# Designing a nanobody against an OST-HTH/LOTUS domain protein

The target is an OST-HTH/LOTUS domain-containing protein from Actinomycetes, and the sequence may cover just one domain. The site is a patch of strands and their adjoining loops.

Target sequence: MGITEKPDPRRSAAELKQDTGLVTLLRSAVDATSDEDGWAPLAAVGNIILKRRPDFDARNYGYPKLSGLIEATTLFQVDRCSVGAGKPAVVYVLDDRQRTEPGLRAGQ

Starting nanobody: EVQLVESGGGLVQAGGSLRLSCVASGITELSLMMAWYRQPPGNERDWVATIGSTTTRYADSVKGRFTVSRDNAKNTLYLQMNSLEPEDTATYYCWDKFRKIWGQGTLVTVSS

In silico complex, binder last:
Amino acid sequence: MGITEKPDPRRSAAELKQDTGLVTLLRSAVDATSDEDGWAPLAAVGNIILKRRPDFDARNYGYPKLSGLIEATTLFQVDRCSVGAGKPAVVYVLDDRQRTEPGLRAGQ
Amino acid sequence: EVQLVESGGGLVQAGGSLRLSCVASGITELSLMMAWYRQPPGNERDWVATIGSTTTRYADSVKGRFTVSRDNAKNTLYLQMNSLEPEDTATYYCWDKFRKIWGQGTLVTVSS
Repeated sequence: MGITEKPDPRRSAAELKQDTGLVTLLRSAVDATSDEDGWAPLAAVGNIILKRRPDFDARNYGYPKLSGLIEATTLFQVDRCSVGAGKPAVVYVLDDRQRTEPGLRAGQ
Repeated sequence: EVQLVESGGGLVQAGGSLRLSCVASGITELSLMMAWYRQPPGNERDWVATIGSTTTRYADSVKGRFTVSRDNAKNTLYLQMNSLEPEDTATYYCWDKFRKIWGQGTLVTVSS
């Protein structure tokens, strides 16, 4: 009876955050592709990750997409930009350490 | 054809306030990721503020003085600028981060 049969290969937020290699990879990719406002297009983030680690795959962490893996870390904010009818949304990511708020909250 | 048009700029004394508007036409809704930039005379454009779906971000130089907001029913982005200083003198632009469209700009002049 092998231990290899797990109910869910998906890693938890706590496990993802403890993987310092993953966290460093994600944060450096977002930093390298963000504008001055800290928001980076997910497509550019993905391209940098693959350039640095060609064997990277979010599915190895139990997530079908990079956006889902990034959200699961709870270290980033994810916004989806509407681009019009019939076109897919563009996804942006922000490192939560760079989130700032005015004295009066505008977005919650 | 998508266009962004800023308004509300003008001459104001130091310590004063202005509210800028950016109206989008040619689209049914603003992008969820919109920003304000400014270009001081003779300088490059500098980031001022960005508004997303759940949070806002501000350049350090304007934190606590400027507030970005939006009214999606009017396709309008706002920048409330308080406690203005001469260093805030610039042409202010709204920026659609996805469509990569700049507005025309509106000039703000803060006199001492």

Numbering is sequential along each chain rather than by an antibody scheme. Nothing here is measured in a lab: every structure and every effect comes from computation. Each design is compared with the best so far, the working design.

## Isoleucine in place of Thr54, leucine in place of Lys97

This design is predicted to bind far more weakly than the start, with no reliable pose. Binder Thr54 only grazes the target, but Lys97 in CDR3 forms salt bridges with target Asp35 and Asp37. Leucine cannot pair with those acids, making it the likelier culprit.

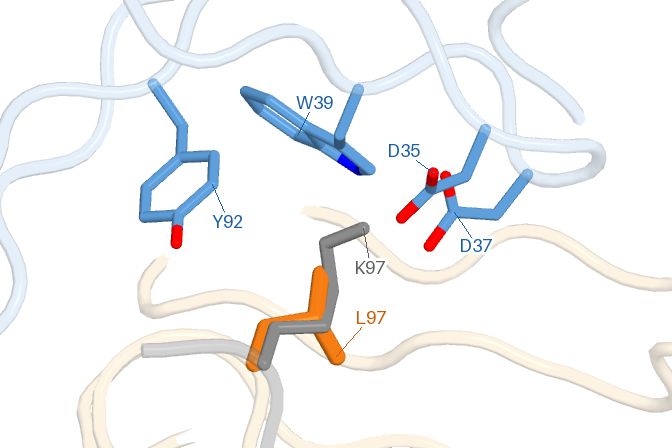
Leucine (new, orange) in place of Lys97 (old, gray), overlaid on the earlier pose by target Asp35 and Asp37 (blue). Here and below, any dashes link polar atoms that lie close in one sampled model; some don't hold up in repeat predictions, and the text doesn't count them.

## Tyrosine in place of Arg57, tryptophan in place of Tyr58

I read this pair as a large predicted loss, again without a dependable pose. In CDR2, Arg57 hydrogen-bonds to the backbone of target Asp37 and Gln98, and the Tyr58 backbone bonds to target Thr100. A rigid ring probably cannot copy arginine's reach.

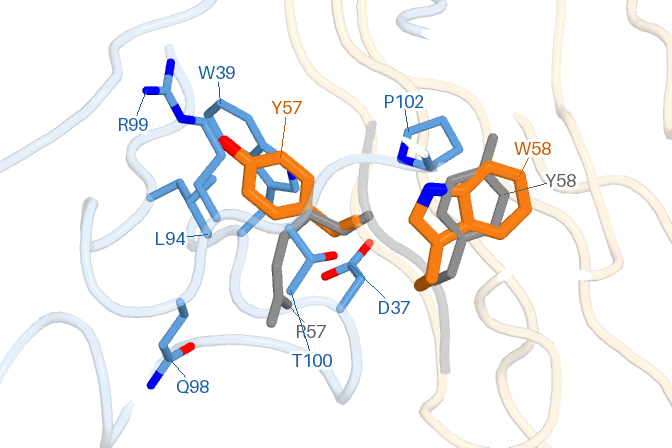
Tyrosine and tryptophan at 57 and 58, overlaid on the earlier pose near target Asp37, Gln98 and Thr100.

## Isoleucine in place of Thr56, asparagine in place of Tyr58

In the modelled complex, these swaps enhance affinity, and both enter the working design. The contacts do not explain why. Binder position 56 goes from brushing target Thr100 and Glu101 to brushing Leu104, while position 58 loses its bond to Thr100.

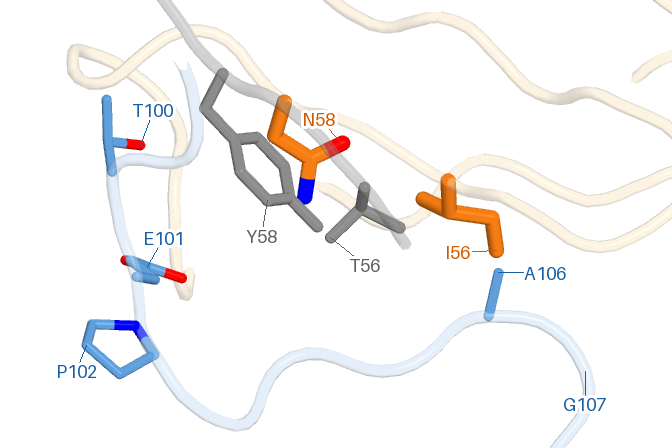
Isoleucine at 56 and asparagine at 58, with target Thr100 and Glu101.

## Arginine in place of Ser53, isoleucine in place of Phe98

Against the working design, this one is predicted to bind tighter, so both swaps stay. Binder Phe98 rests on target Val83 and Val90, whereas isoleucine meets Cys81, Val83 and Tyr92, perhaps fitting this nonpolar patch better. Arg53 keeps the backbone bond to target Asp79 but loses serine's bonds to Asp79 and Arg80. The credit cannot be divided.

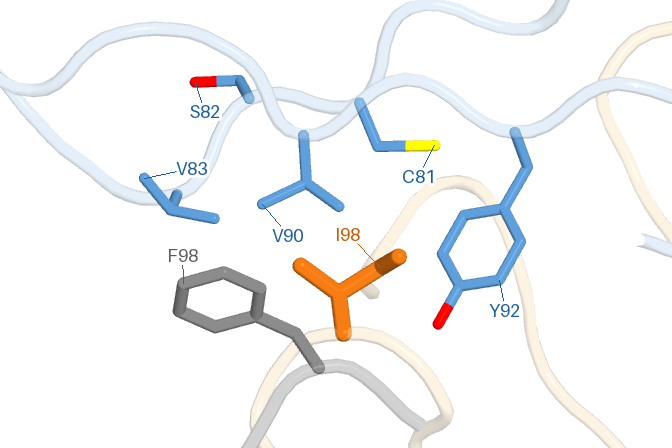
Isoleucine in place of Phe98, beside target Cys81, Val83, Val90 and Tyr92.

## Leucine in place of Arg53, lysine in place of Arg57

As I see it, this is a large loss in predicted binding. Leu53 retains the backbone bond to target Asp79. Lys57 still reaches target Leu94 and Gln98 but lets go of Asp37 and Trp39, suggesting that arginine's broad, hydrogen-bonding tip matters beyond its charge.

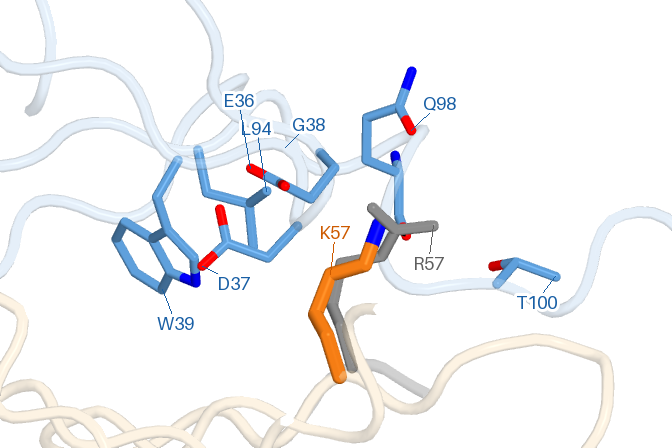
Lysine in place of Arg57, among target Asp37, Trp39, Leu94 and Gln98.

## Serine in place of Arg53, glutamine in place of Thr55

For the complex, this change sharply reduces computed affinity. Ser53 regains its side-chain bond to target Asp79, while binder position 55 leaves target Trp39 to bond with Gln77. Leaving that ring may be costly, though losing Arg53 could also contribute.

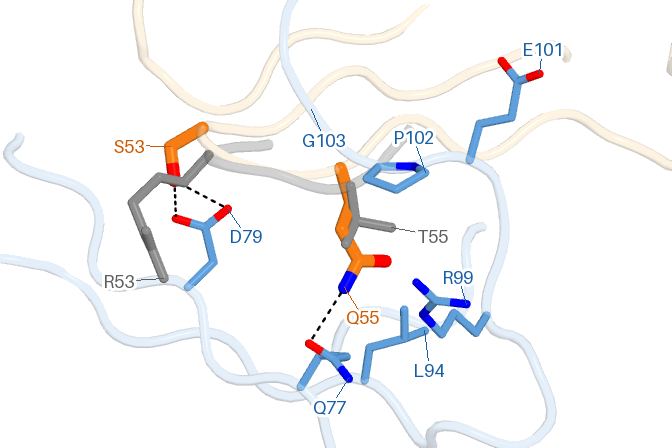
Serine at 53 and glutamine at 55, near target Gln77 and Asp79.

## Phenylalanine in place of Met33, alanine in place of Thr50

This design is expected to bind much more weakly than the working one. In CDR1, Phe33 touches the same target Trp39, Cys81 and Tyr92 as methionine. Ala50 loses threonine's hydrogen bond to target Asp37 and its contact with Trp39, so the missing hydroxyl is a plausible cause.

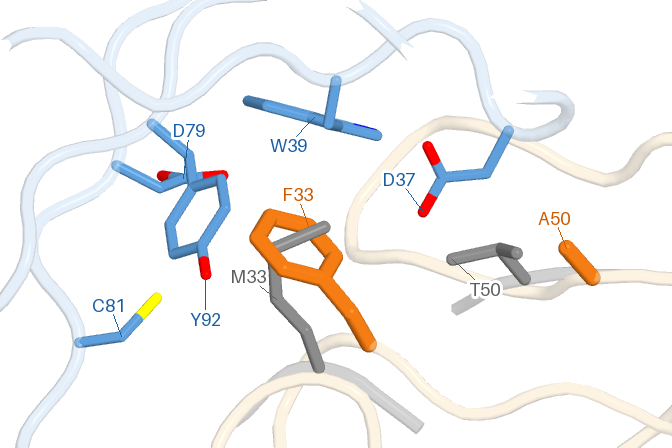
Phenylalanine at 33 and alanine at 50, with target Asp37, Trp39 and Tyr92.

## Valine in place of Ile56, glycine in place of Lys97

To my eye, this is a heavy predicted loss, and the nanobody docks differently. Binder Ile56 has little contact to lose. Glycine at 97 gives up the salt bridges to target Asp35 and Asp37 and the packing on Tyr92, probably removing an anchor.

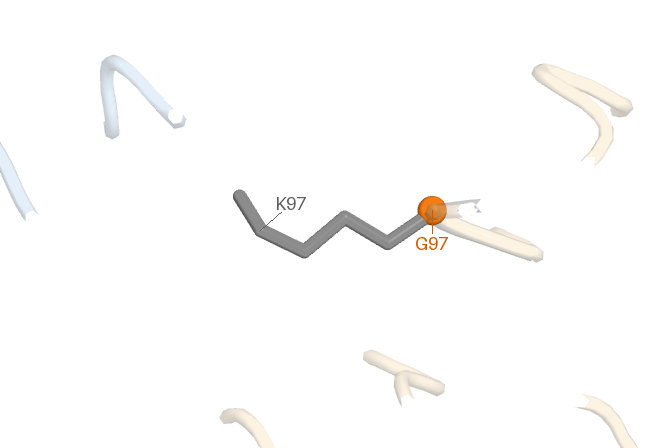
Glycine in place of Lys97, with the old binder overlaid on the new pose and no target residue near enough to draw.

## Phenylalanine in place of Leu32, lysine in place of Thr50

These swaps greatly reduce modelled affinity, and no convincing pose emerges. Binder Leu32 lies against target Cys81, and Thr50 against Asp37 and Trp39. Either larger side chain may crowd the interface, even though lysine's charge should suit an aspartate.

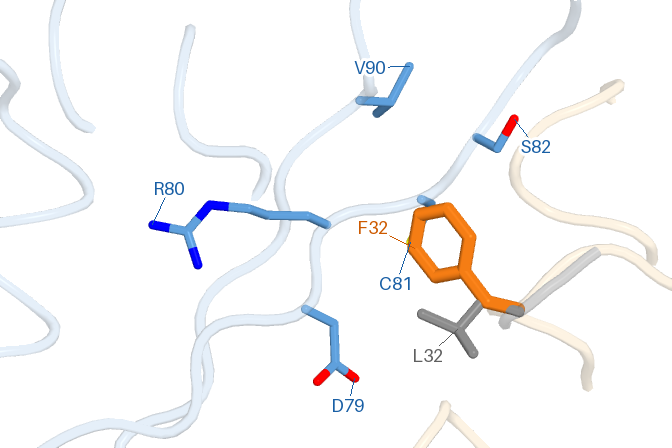
Phenylalanine in place of Leu32, overlaid on the earlier pose near target Cys81 and Ser82.

## Methionine in place of Gly52, asparagine in place of Lys97

Next to the working design, predicted binding is far weaker and the pose is uncertain. Neutral asparagine cannot form lysine's salt bridges with target Asp35 and Asp37. Methionine also adds bulk where binder Gly52 skims target Asp79.

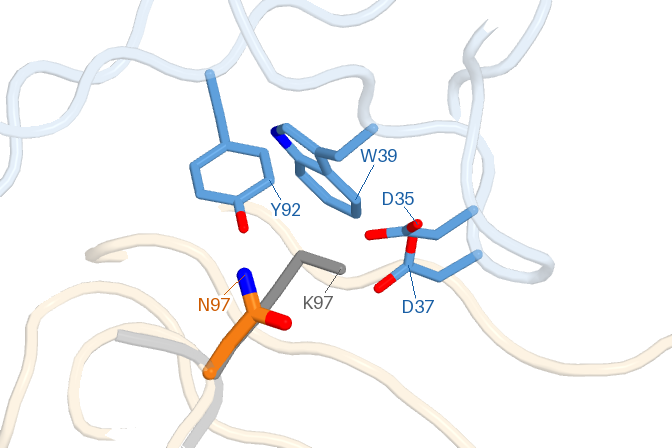
Asparagine in place of Lys97, overlaid on the earlier pose by target Asp35 and Asp37.

## Glutamate in place of Leu32, serine in place of Thr55

I count this as a predicted gain, and it becomes the working design. The pose shifts. Glu32 keeps leucine's contact with target Cys81 and adds backbone and side-chain hydrogen bonds to Ser82. Ser55 stays on target Trp39 and now bonds to Asp79, as does binder Thr54. Both new polar networks may help.

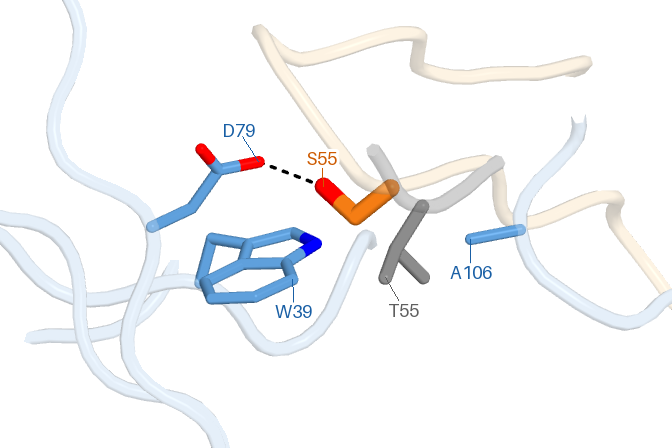
Serine in place of Thr55 near target Trp39 and Asp79, with the old binder overlaid on the new pose.

## Alanine in place of Gly52, glutamine in place of Arg53

In the complex, this pair strongly lowers predicted affinity. Ala52 presses on target Trp39, and Gln53 adds a bond to the target Arg80 backbone. The pose moves, however, breaking bonds from binder Glu32 to Ser82 and from Ser55 to Asp79. Even a methyl group at 52 may be too much.

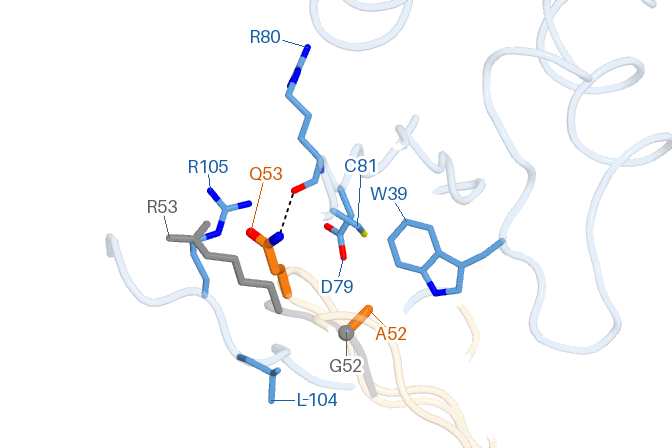
Alanine at 52 and glutamine at 53 near target Trp39, Asp79 and Arg80, with the old binder overlaid on the new pose.

## Serine in place of Thr54, asparagine in place of Lys97

Set against the working design, this one binds far more weakly in the prediction and takes a different pose. Binder position 54 moves from target Asp79 to Glu36 and Asp37, while position 97 abandons its salt bridges for a bond to Asp79. The lysine probably helps set the nanobody's orientation.

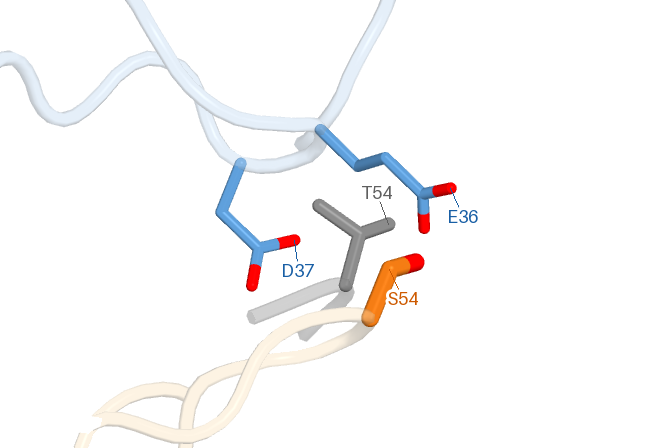
Serine in place of Thr54 by target Glu36 and Asp37, with the old binder overlaid on the new pose.

## Glycine in place of Ser55, lysine in place of Asn58

My reading is a loss in predicted binding. Gly55 gives up serine's packing on target Trp39 and its bonds to Asp79. Lys58 gains a salt bridge to target Glu101, which apparently does not compensate.

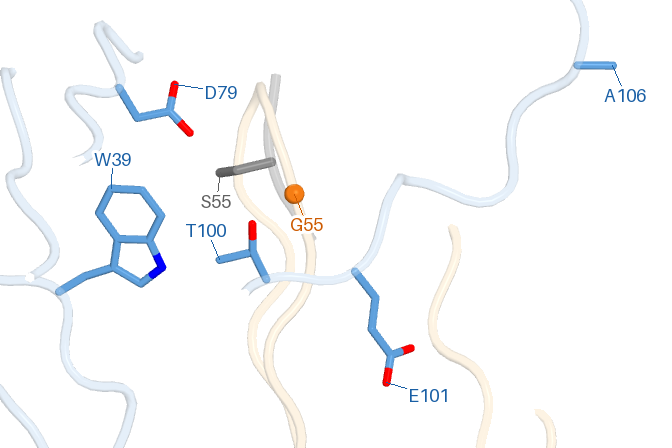
Glycine in place of Ser55, with target Trp39, Asp79 and Glu101.

## Aspartate in place of Ser31, threonine in place of Ile56

For the modelled complex, this change is about neutral, and the working design stands. Binder position 31 only brushes target Ser82 and Val83 either way, and position 56 loses a faint touch on Leu104. Glu32's bond to the target Ser82 side chain also goes, so that bond alone seems dispensable.

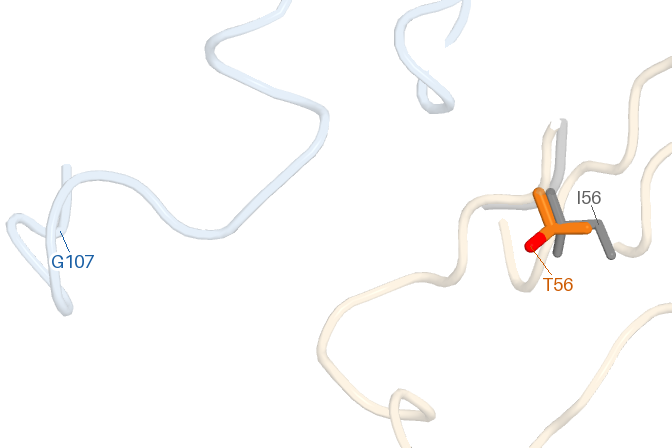
Threonine in place of Ile56, near target Gly107.

## Valine in place of Glu32, alanine in place of Arg99

Compared with the working design, much weaker binding is predicted, in a shifted pose. Val32 keeps target Cys81 but loses the bonds to Ser82. Binder Arg99 packs against target Val83 and bonds to its backbone, and alanine does neither. Together the swaps probably release this loop.

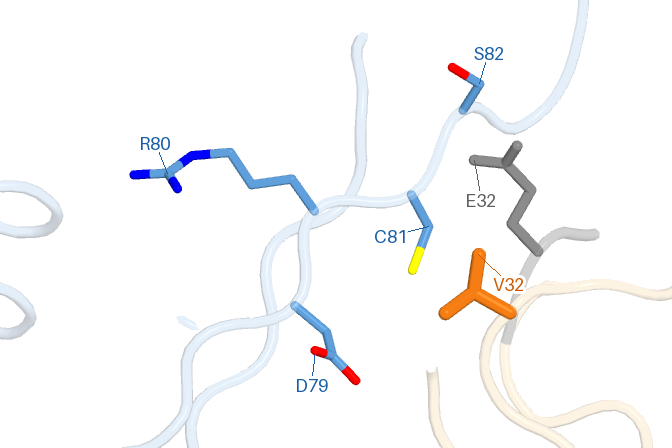
Valine in place of Glu32, beside target Cys81 and Ser82.

## What this target wants from a binder

The best design carries Glu32, Arg53, Ser55, Ile56, Asn58 and Ile98. It is predicted to bind far better than the start, with a confidently modelled interface.

Final nanobody: EVQLVESGGGLVQAGGSLRLSCVASGITELSEMMAWYRQPPGNERDWVATIGRTSIRNADSVKGRFTVSRDNAKNTLYLQMNSLEPEDTATYYCWDKIRKIWGQGTLVTVSS

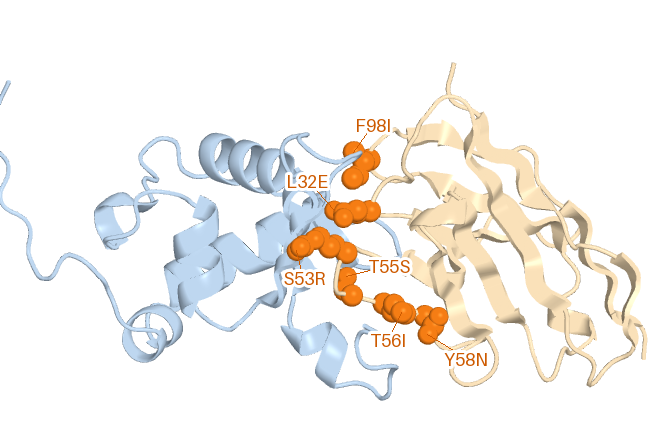
The final complex, with the target pale blue, the binder pale orange and the changed side chains as orange spheres.

Because the swaps come in pairs, each residue's role is an inference. The predictions favor binder Lys97 against target Asp35 and Asp37, with Thr50 and Arg57 also hydrogen-bonding to Asp37. Around target Asp79, they favor small hydroxyl side chains at binder 54 and 55. They also favor Arg53, although its steady contact is only through the backbone.

The target's Trp39, Cys81, Val83 and Tyr92 form a largely nonpolar surface that suits binder Met33 and Ile98. Beside it, the predictions favor binder Glu32 and Arg99 bonding to target Ser82 and Val83. Binder positions 31 and 56 look tolerant.

The modelled results argue against a neutral residue at binder 97, a substitute for Arg57, or any side chain at 52. They also discourage changing Thr50 or giving up position 55's hold on target Trp39.